Target, a metal-sulfur cluster biosynthetic enzyme from Pseudomonadota: MTTAPEPTGRGTLADSVRDSLRAVIDPELGENVVDLGLIYFVAVDDRSTAHVVMTTTTRGCPAVGYLKDGVERAACAVPGVAAAEVAVTYDPPWSPDMMSGPSGQRRPPAKPRFWRPW

Starting design, an 82-residue minibinder: SLDEDFAIKFGRMIQRGKPAEELLGLVMPYIVKAETERQLRRIGRAVERELRRNASKISRRDARRVRRFARRFIRRKIRMLQ

Computed backbone of the complex, before any changes:
Amino acid sequence: MTTAPEPTGRGTLADSVRDSLRAVIDPELGENVVDLGLIYFVAVDDRSTAHVVMTTTTRGCPAVGYLKDGVERAACAVPGVAAAEVAVTYDPPWSPDMMSGPSGQRRPPAKPRFWRPW
Amino acid sequence: SLDEDFAIKFGRMIQRGKPAEELLGLVMPYIVKAETERQLRRIGRAVERELRRNASKISRRDARRVRRFARRFIRRKIRMLQ
Repeated sequence: MTTAPEPTGRGTLADSVRDSLRAVIDPELGENVVDLGLIYFVAVDDRSTAHVVMTTTTRGCPAVGYLKDGVERAACAVPGVAAAEVAVTYDPPWSPDMMSGPSGQRRPPAKPRFWRPW
Repeated sequence: SLDEDFAIKFGRMIQRGKPAEELLGLVMPYIVKAETERQLRRIGRAVERELRRNASKISRRDARRVRRFARRFIRRKIRMLQ
């Protein structure tokens, strides 16, 4: 068994897009947007357009445009992605509970309570 | 228009067996971008119609999850627009 069973973690093009977003660093906190829990949803449609729903750590963050552009570029760089569309939402509001575990990236971020309603 | 394109894309993703989380990933950008209650209600009707139309391609559990989640966000967004 090698360093990681990569096949178990890569089921879709949407997974590849989400992974690519780790290159996008939040300038306020200095961590990548995926580990901060800022990426709420990723989908790739039948025309190979990546759709990303994201948030920022604070409402009215002046860096939101910078982050949106970075996410668009990272998603478009994934082979098989023809285009990217990024939407920003503050519902649910972001909280520190959405970050990767307290001691680093030992586990994926917890989903918001109402994002998992069922 | 974009609303009509949503329904086609959503239905095709159901037909391809996409998991509920990715189906929501397509729905949510349209909810976030919507600017009026009319647009939100159209999205909600399209979600319901396509889930019913493609019921054989999605589990009842996943269809329920997508429906309930989308309706919750639409209602929340409508409140924010008021």

The site was a stretch of the target's β-sheet and its neighbouring loops. Binder helix 2 lay across the strands bearing Phe41, Ala43, His51, Val53 and Ala87, while helix 1 met the target's acidic Asp45 and Asp46. Helix 4 faced target Asp91 and an aromatic tail containing Phe114, Trp115 and Trp118. All structures and binding effects described here were computed rather than measured.

## Design 1: R76T

Binder Arg76, in helix 4, formed a salt bridge with target Asp91 and rested against Phe114. R76T was expected to lower affinity for the target sharply. The variant could not be placed reliably on the site. Threonine is short and uncharged, so it probably supplied neither the charge pairing nor the reach to the aromatic ring. The starting sequence remained the working design.

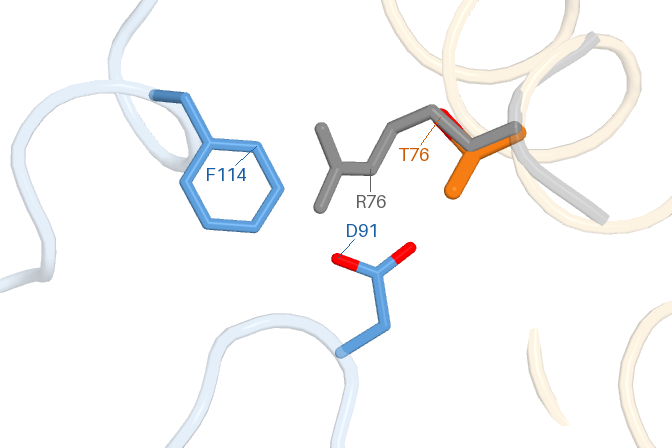
R76T laid onto the earlier pose, with the old side chain in gray, the new one in orange, and target Asp91 and Phe114 in blue. Each close-up shows one of several predicted models, with close polar atoms joined by dashes; only those that persist from model to model count as bonds in the text.

## Design 2: F73Y

F73Y added a hydroxyl to a helix 4 ring that sat against target Asp91, Pro92 and Phe114. Carrying it, the binder was predicted to be weaker than the working design, and the substitution was dropped. Tyr73 touched Asp91 and hydrogen-bonded to its backbone but lost Pro92 and Phe114. Elsewhere, binder Lys33 reached target Ala87, and binder Glu21 lost its salt bridge to target Lys111. In this background, the losses may have outweighed the new bond.

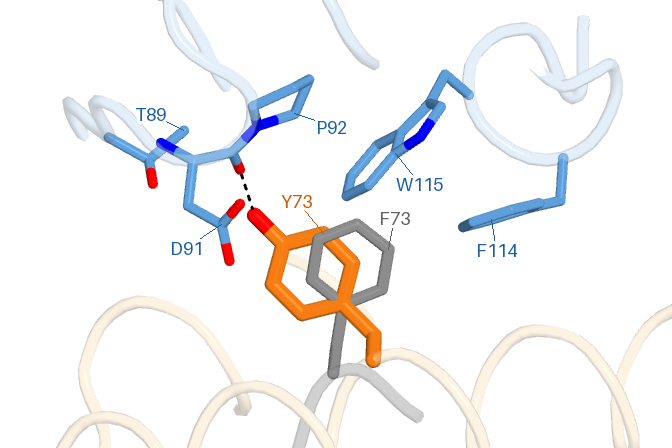
F73Y beside target Thr89, Asp91, Pro92, Phe114 and Trp115.

## Design 3: L26I

Binder Leu26, in helix 2, leaned on target His51. Our model suggested that L26I enhanced recognition of the target. Ile26 lay against Ala43 and Asp45 on another target strand. Isoleucine is the same size as leucine but branches closer to the backbone, a shape that may have fitted this part of the sheet better. L26I entered the working design.

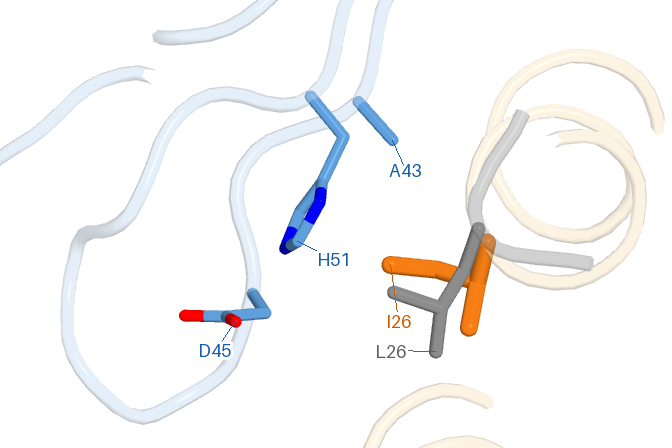
L26I with target Ala43, Asp45 and His51.

## Design 4: F73Q

In the updated working design, binder Phe73 contacted target Asp91, Pro92, Phe114 and Trp115. For the F73Q variant, we expected much weaker binding than the working design's. Gln73 only grazed Asp91. Helix 2 was affected too: binder Glu22 lost its hydrogen bond to the target's Val44 backbone, and binder Ile26 left Ala43 and Asp45. A flexible, polar side chain probably could not replace the ring's broad packing surface. Phe73 stayed.

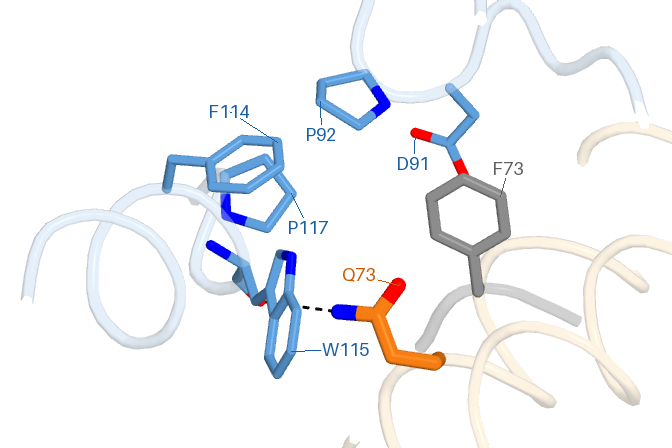
F73Q near target Asp91, Pro92, Phe114 and Trp115.

## Design 5: F73Y with Ile26 present

F73Y was tried again, now alongside Ile26, replacing the ring that touched target Asp91, Pro92, Phe114 and Trp115. The substitution was expected to raise affinity and was carried forward. Tyr73 hydrogen-bonded to both target Thr89 and the Asp91 backbone while staying against Asp91 and Phe114. Binder Leu24 gained contact with target Trp118, and binder Arg12 stopped packing against target Asp46.

Unlike in design 2, the tyrosine found a second polar partner and kept an aromatic neighbour, which may explain the reversal. Ile26 was the only sequence difference between the two variants, so it may have subtly changed how the binder sat.

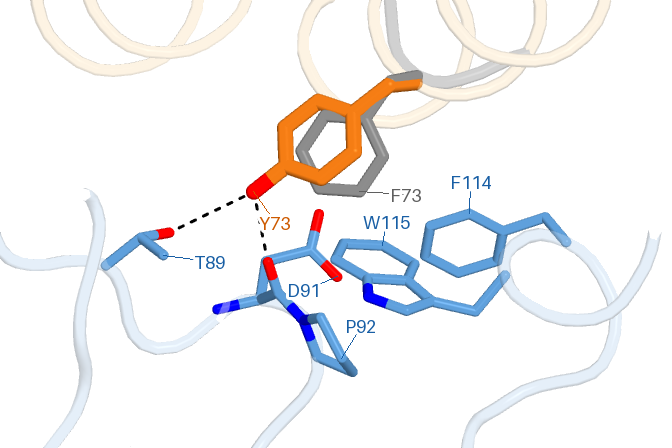
F73Y in the Ile26 background, with target Thr89, Asp91, Pro92, Phe114 and Trp115.

## Design 6: R76N

Binder Arg76 still paired with target Asp91 and lay against Phe114. Carrying R76N, the binder was predicted to be far weaker than the working design, and no dependable binding arrangement emerged. Asparagine can form hydrogen bonds but, like threonine, lacks arginine's length and positive charge. Both results suggested that the position needed one or both of these features. Arg76 was retained.

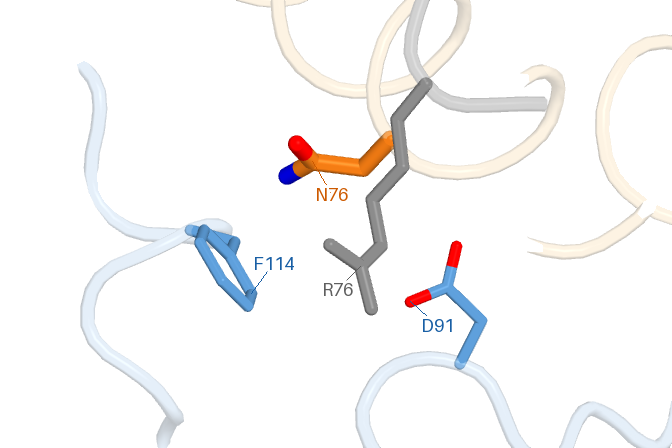
R76N next to target Asp91 and Phe114.

## Design 7: I26Y

Binder Ile26 sat against target Ala43 and Asp45. Our model suggested that I26Y severely hindered recognition, so isoleucine stayed. The variant had no trustworthy placement on the target. Since both leucine and isoleucine had been accommodated, a plausible reading was that tyrosine's long, rigid ring did not fit between helix 2 and the sheet.

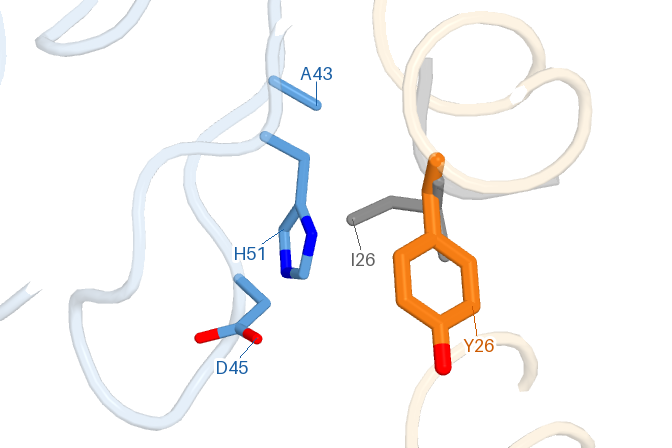
I26Y superimposed on the earlier pose, with target Ala43, Asp45 and His51.

## Design 8: F69W

Binder Phe69, in helix 4, sat among four target aromatics: Phe41, Phe114, Trp115 and Trp118. For the F69W variant, we expected weaker binding than the working design's. Trp69 kept Phe114 and Trp115 and picked up Pro117, but lost Phe41 and Trp118. The larger ring seemed less able to bridge the target's sheet and tail. Phenylalanine was kept.

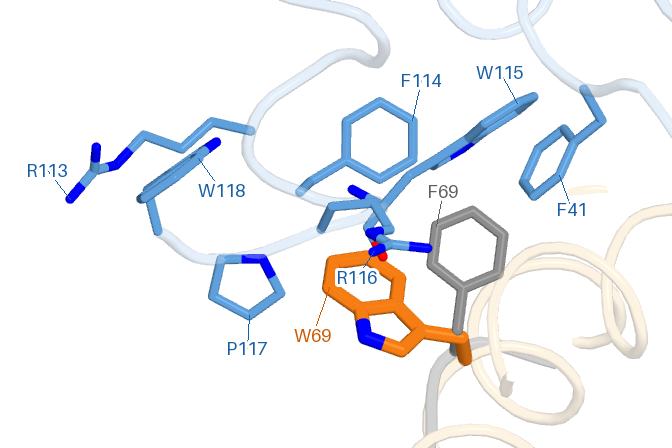
F69W among target Phe41 and tail residues Arg113 to Trp118.

## Design 9: M28V

Binder Met28, in helix 2, rested on target Phe41. M28V was expected to lower affinity greatly and was discarded. The modelled complex was too uncertain for contacts to be read. Methionine's long, flexible chain can mould itself to an aromatic face, whereas valine probably fell short of the ring and is also less favourable in a helix.

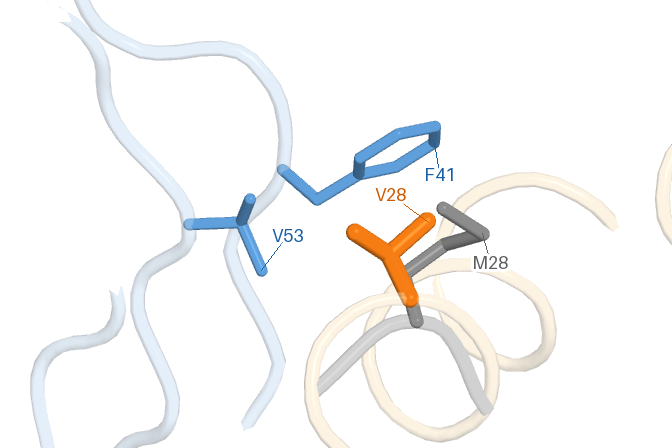
M28V laid onto the earlier pose, with target Phe41 and Val53.

## Design 10: R65W

Binder Arg65, in helix 4, touched Trp118 at the target's C-terminus. Carrying R65W, the binder was predicted to bind about as well as the working design. Trp65 met target Trp115 instead, and binder Leu24 lost its own contact with Trp118. Exchanging one part of the tail for another apparently brought no net gain, and the substitution was not adopted.

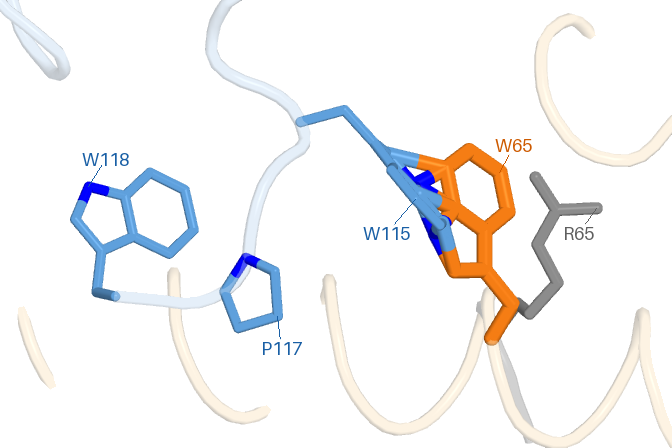
R65W with target Trp115, Pro117 and Trp118.

## Design 11: R65G

R65G removed the same binder side chain from beside target Trp118. Our model suggested that this did not appreciably affect recognition. Gly65 made only glancing contact with Trp118, while binder Val32 gained contact with target Ala87. The arginine's packing against the tail therefore seemed dispensable. The working design was unchanged.

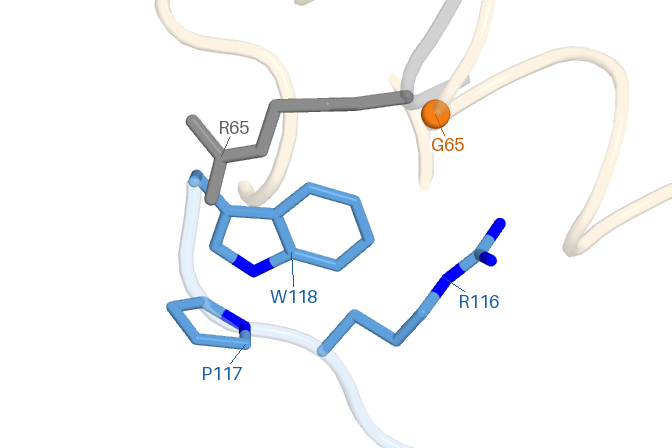
R65G near target Arg116, Pro117 and Trp118.

## Design 12: R65L

R65L put a medium-sized hydrophobic residue where binder Arg65 met target Trp118. For this variant, we expected binding to be far weaker than the working design's. No convincing bound pose was found. With both tryptophan and glycine tolerated, neither size nor loss of charge accounted for the result, and the contacts offered no explanation. Arg65 remained.

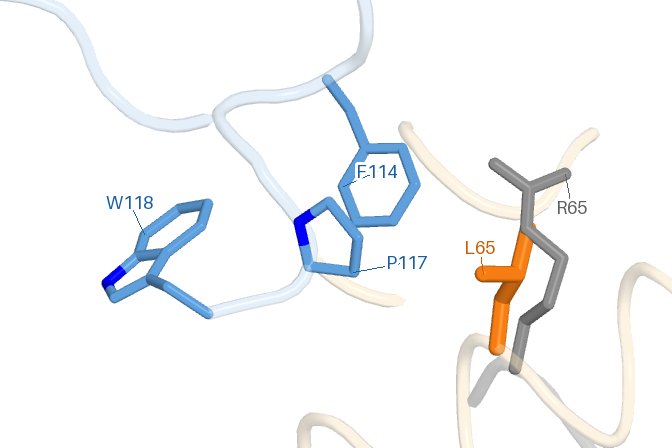
R65L with target Phe114, Pro117 and Trp118.

## Design 13: E21W

Binder Glu21, early in helix 2, only brushed target Phe41 in the working design. E21W was expected to lower affinity sharply and was left out. The binder's position on the target became uncertain, and so slight an original contact did not explain the loss. The bulky indole may have obstructed the helix's approach, or the glutamate's charge may have mattered indirectly.

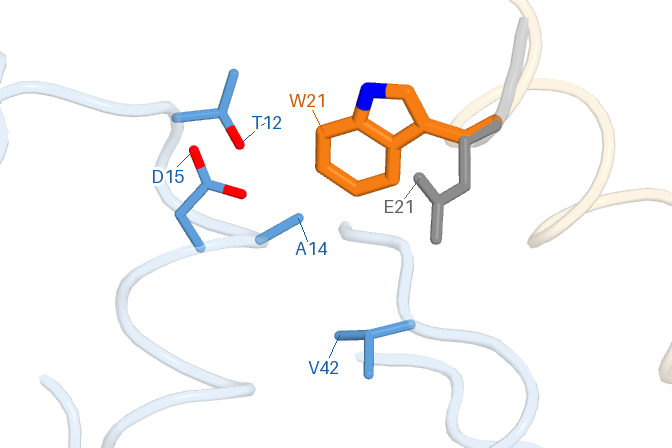
E21W overlaid on the earlier pose, with target Thr12, Ala14, Asp15 and Val42.

## Design 14: G25I

Binder Gly25, in helix 2, lay just within reach of target Phe41, Ala43 and His51. Carrying G25I, the binder was predicted to be much weaker than the working design, and it could not be seated with any certainty. Having no side chain here probably let the helix lie close to the sheet, where isoleucine would act as a wedge. Glycine was kept.

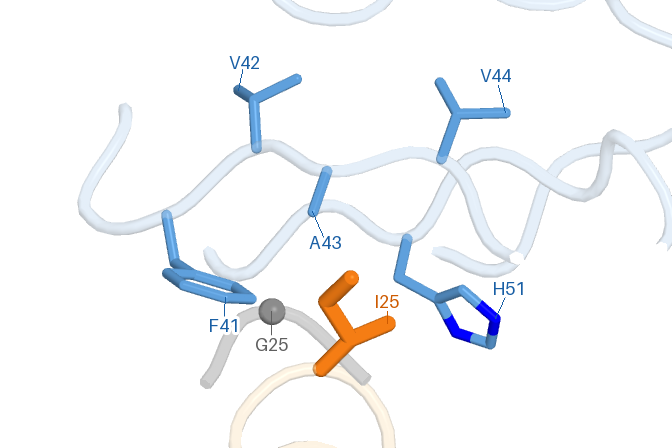
G25I facing target Phe41 to Val44 and His51.

## Design 15: R72K

Binder Arg72, in helix 4, lay against target Phe114. Our model suggested that R72K hindered recognition, and arginine stayed. Lys72 only skimmed Phe114 and Pro117. Binder Glu22 lost contact with target Ala14, although binder Arg12 and Val32 gained packing against target Asp46 and Ala87, respectively. Because the charge was conserved, the likely difference was arginine's flat guanidinium group, which suits an aromatic face.

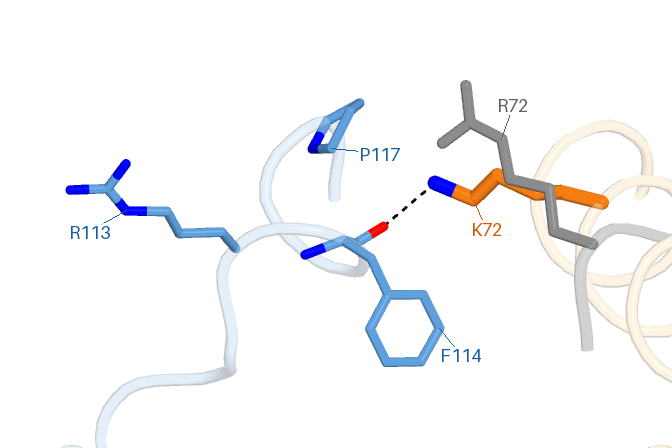
R72K beside target Arg113, Phe114 and Pro117.

## Design 16: R68I

Binder Arg68, also in helix 4, touched target Pro117. For the R68I variant, we expected binding on par with the working design's. Ile68 made the same contact, suggesting that the proline needed only some nonpolar surface, which either side chain could offer. The substitution was not carried forward.

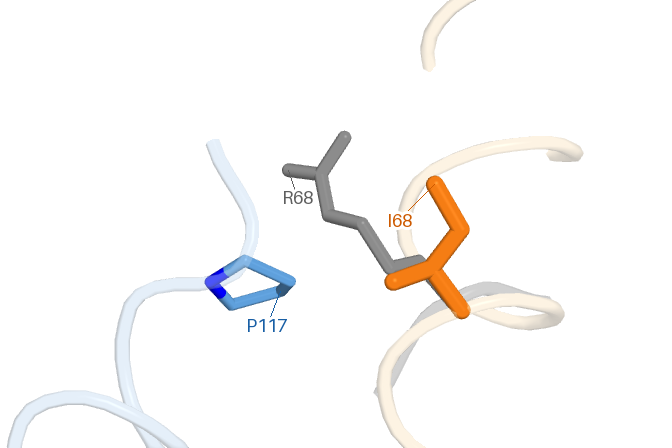
R68I next to target Pro117.

## Design 17: P29F

Binder Pro29, within helix 2, contacted target Val53. P29F was expected to raise affinity and joined the working design. Phe29 spread over two target strands, covering His51, Val52 and Val53 on one and Glu85, Val86 and Ala87 on the other.

Other contacts shifted as well. Binder Lys9 reached target His51, binder Arg12 regained packing against target Asp46, and binder Lys18 hydrogen-bonded to the target's Val44 backbone. Binder Ile26 left target Ala43 and Asp45, and binder Phe69 left target Phe41. The gain probably came from covering more of the sheet, although removing a proline from the helix may also have helped.

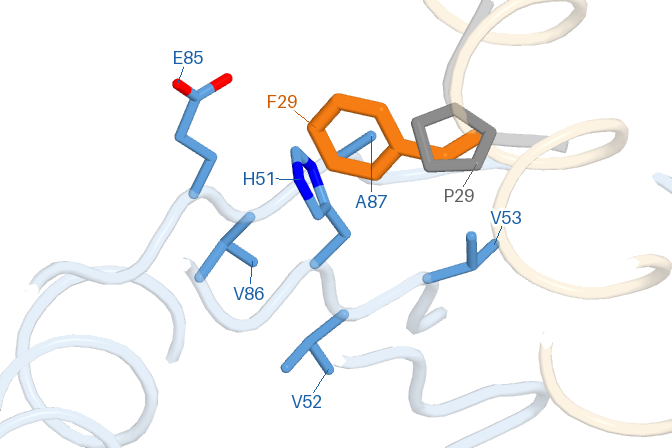
P29F over target His51 to Val53 and Glu85 to Ala87.

## Design 18: V66I

Binder Val66, in helix 4, had no persistent contact with the target. Carrying V66I, the binder was predicted to be essentially no different from the working design. Ile66 also stayed off the interface, so the extra carbon presumably had little to contribute to binding. Valine was retained.

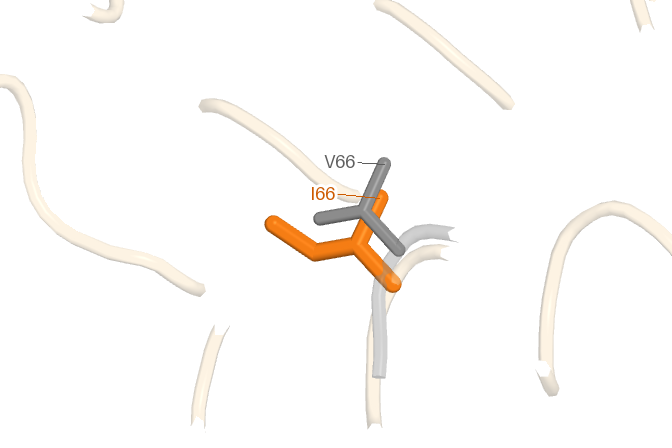
V66I, with no target residue close enough to be drawn.

## The resulting design and the target's preferences

The best design overall was design 17, carrying L26I+P29F+F73Y: SLDEDFAIKFGRMIQRGKPAEELLGIVMFYIVKAETERQLRRIGRAVERELRRNASKISRRDARRVRRFARRYIRRKIRMLQ

It was predicted to bind far better than the starting design, and its interface was modelled with confidence.

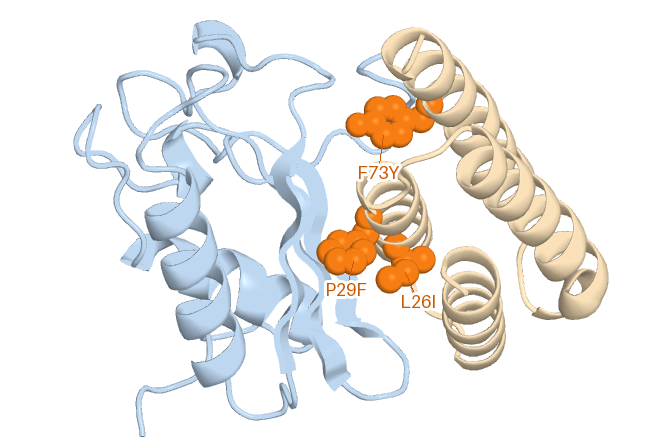
The whole final complex, with the target in pale blue, the binder in pale orange, and the L26I+P29F+F73Y side chains as orange spheres.

Along helix 2, the predictions favoured a hydrophobic face closely matched to the target's sheet. This meant phenylalanine at 29 to span the His51 and Ala87 strands, a long, flexible methionine at 28 against target Phe41, a compact isoleucine at 26, and glycine at 25 where space appeared tight. Added bulk was strongly disfavoured at 21, 25 and 26, as was shortening Met28 to valine.

Along helix 4, they favoured Arg76 to pair with target Asp91, arginine over lysine at 72, and phenylalanine over tryptophan at 69 against the aromatic tail. Position 73 called for a ring. Tyrosine, bonded to target Thr89 and the Asp91 backbone, was preferred there with Ile26 but not with Leu26, so a rejected substitution can merit another look once the background changes. Binder positions 65, 66 and 68 accepted some substitutions without predicted gain, while helix 1's contacts with target Asp45 and Asp46 were never tested by substitution. On helix 4, the predictions argued most strongly against short, neutral residues at 76, glutamine at 73 and leucine at 65.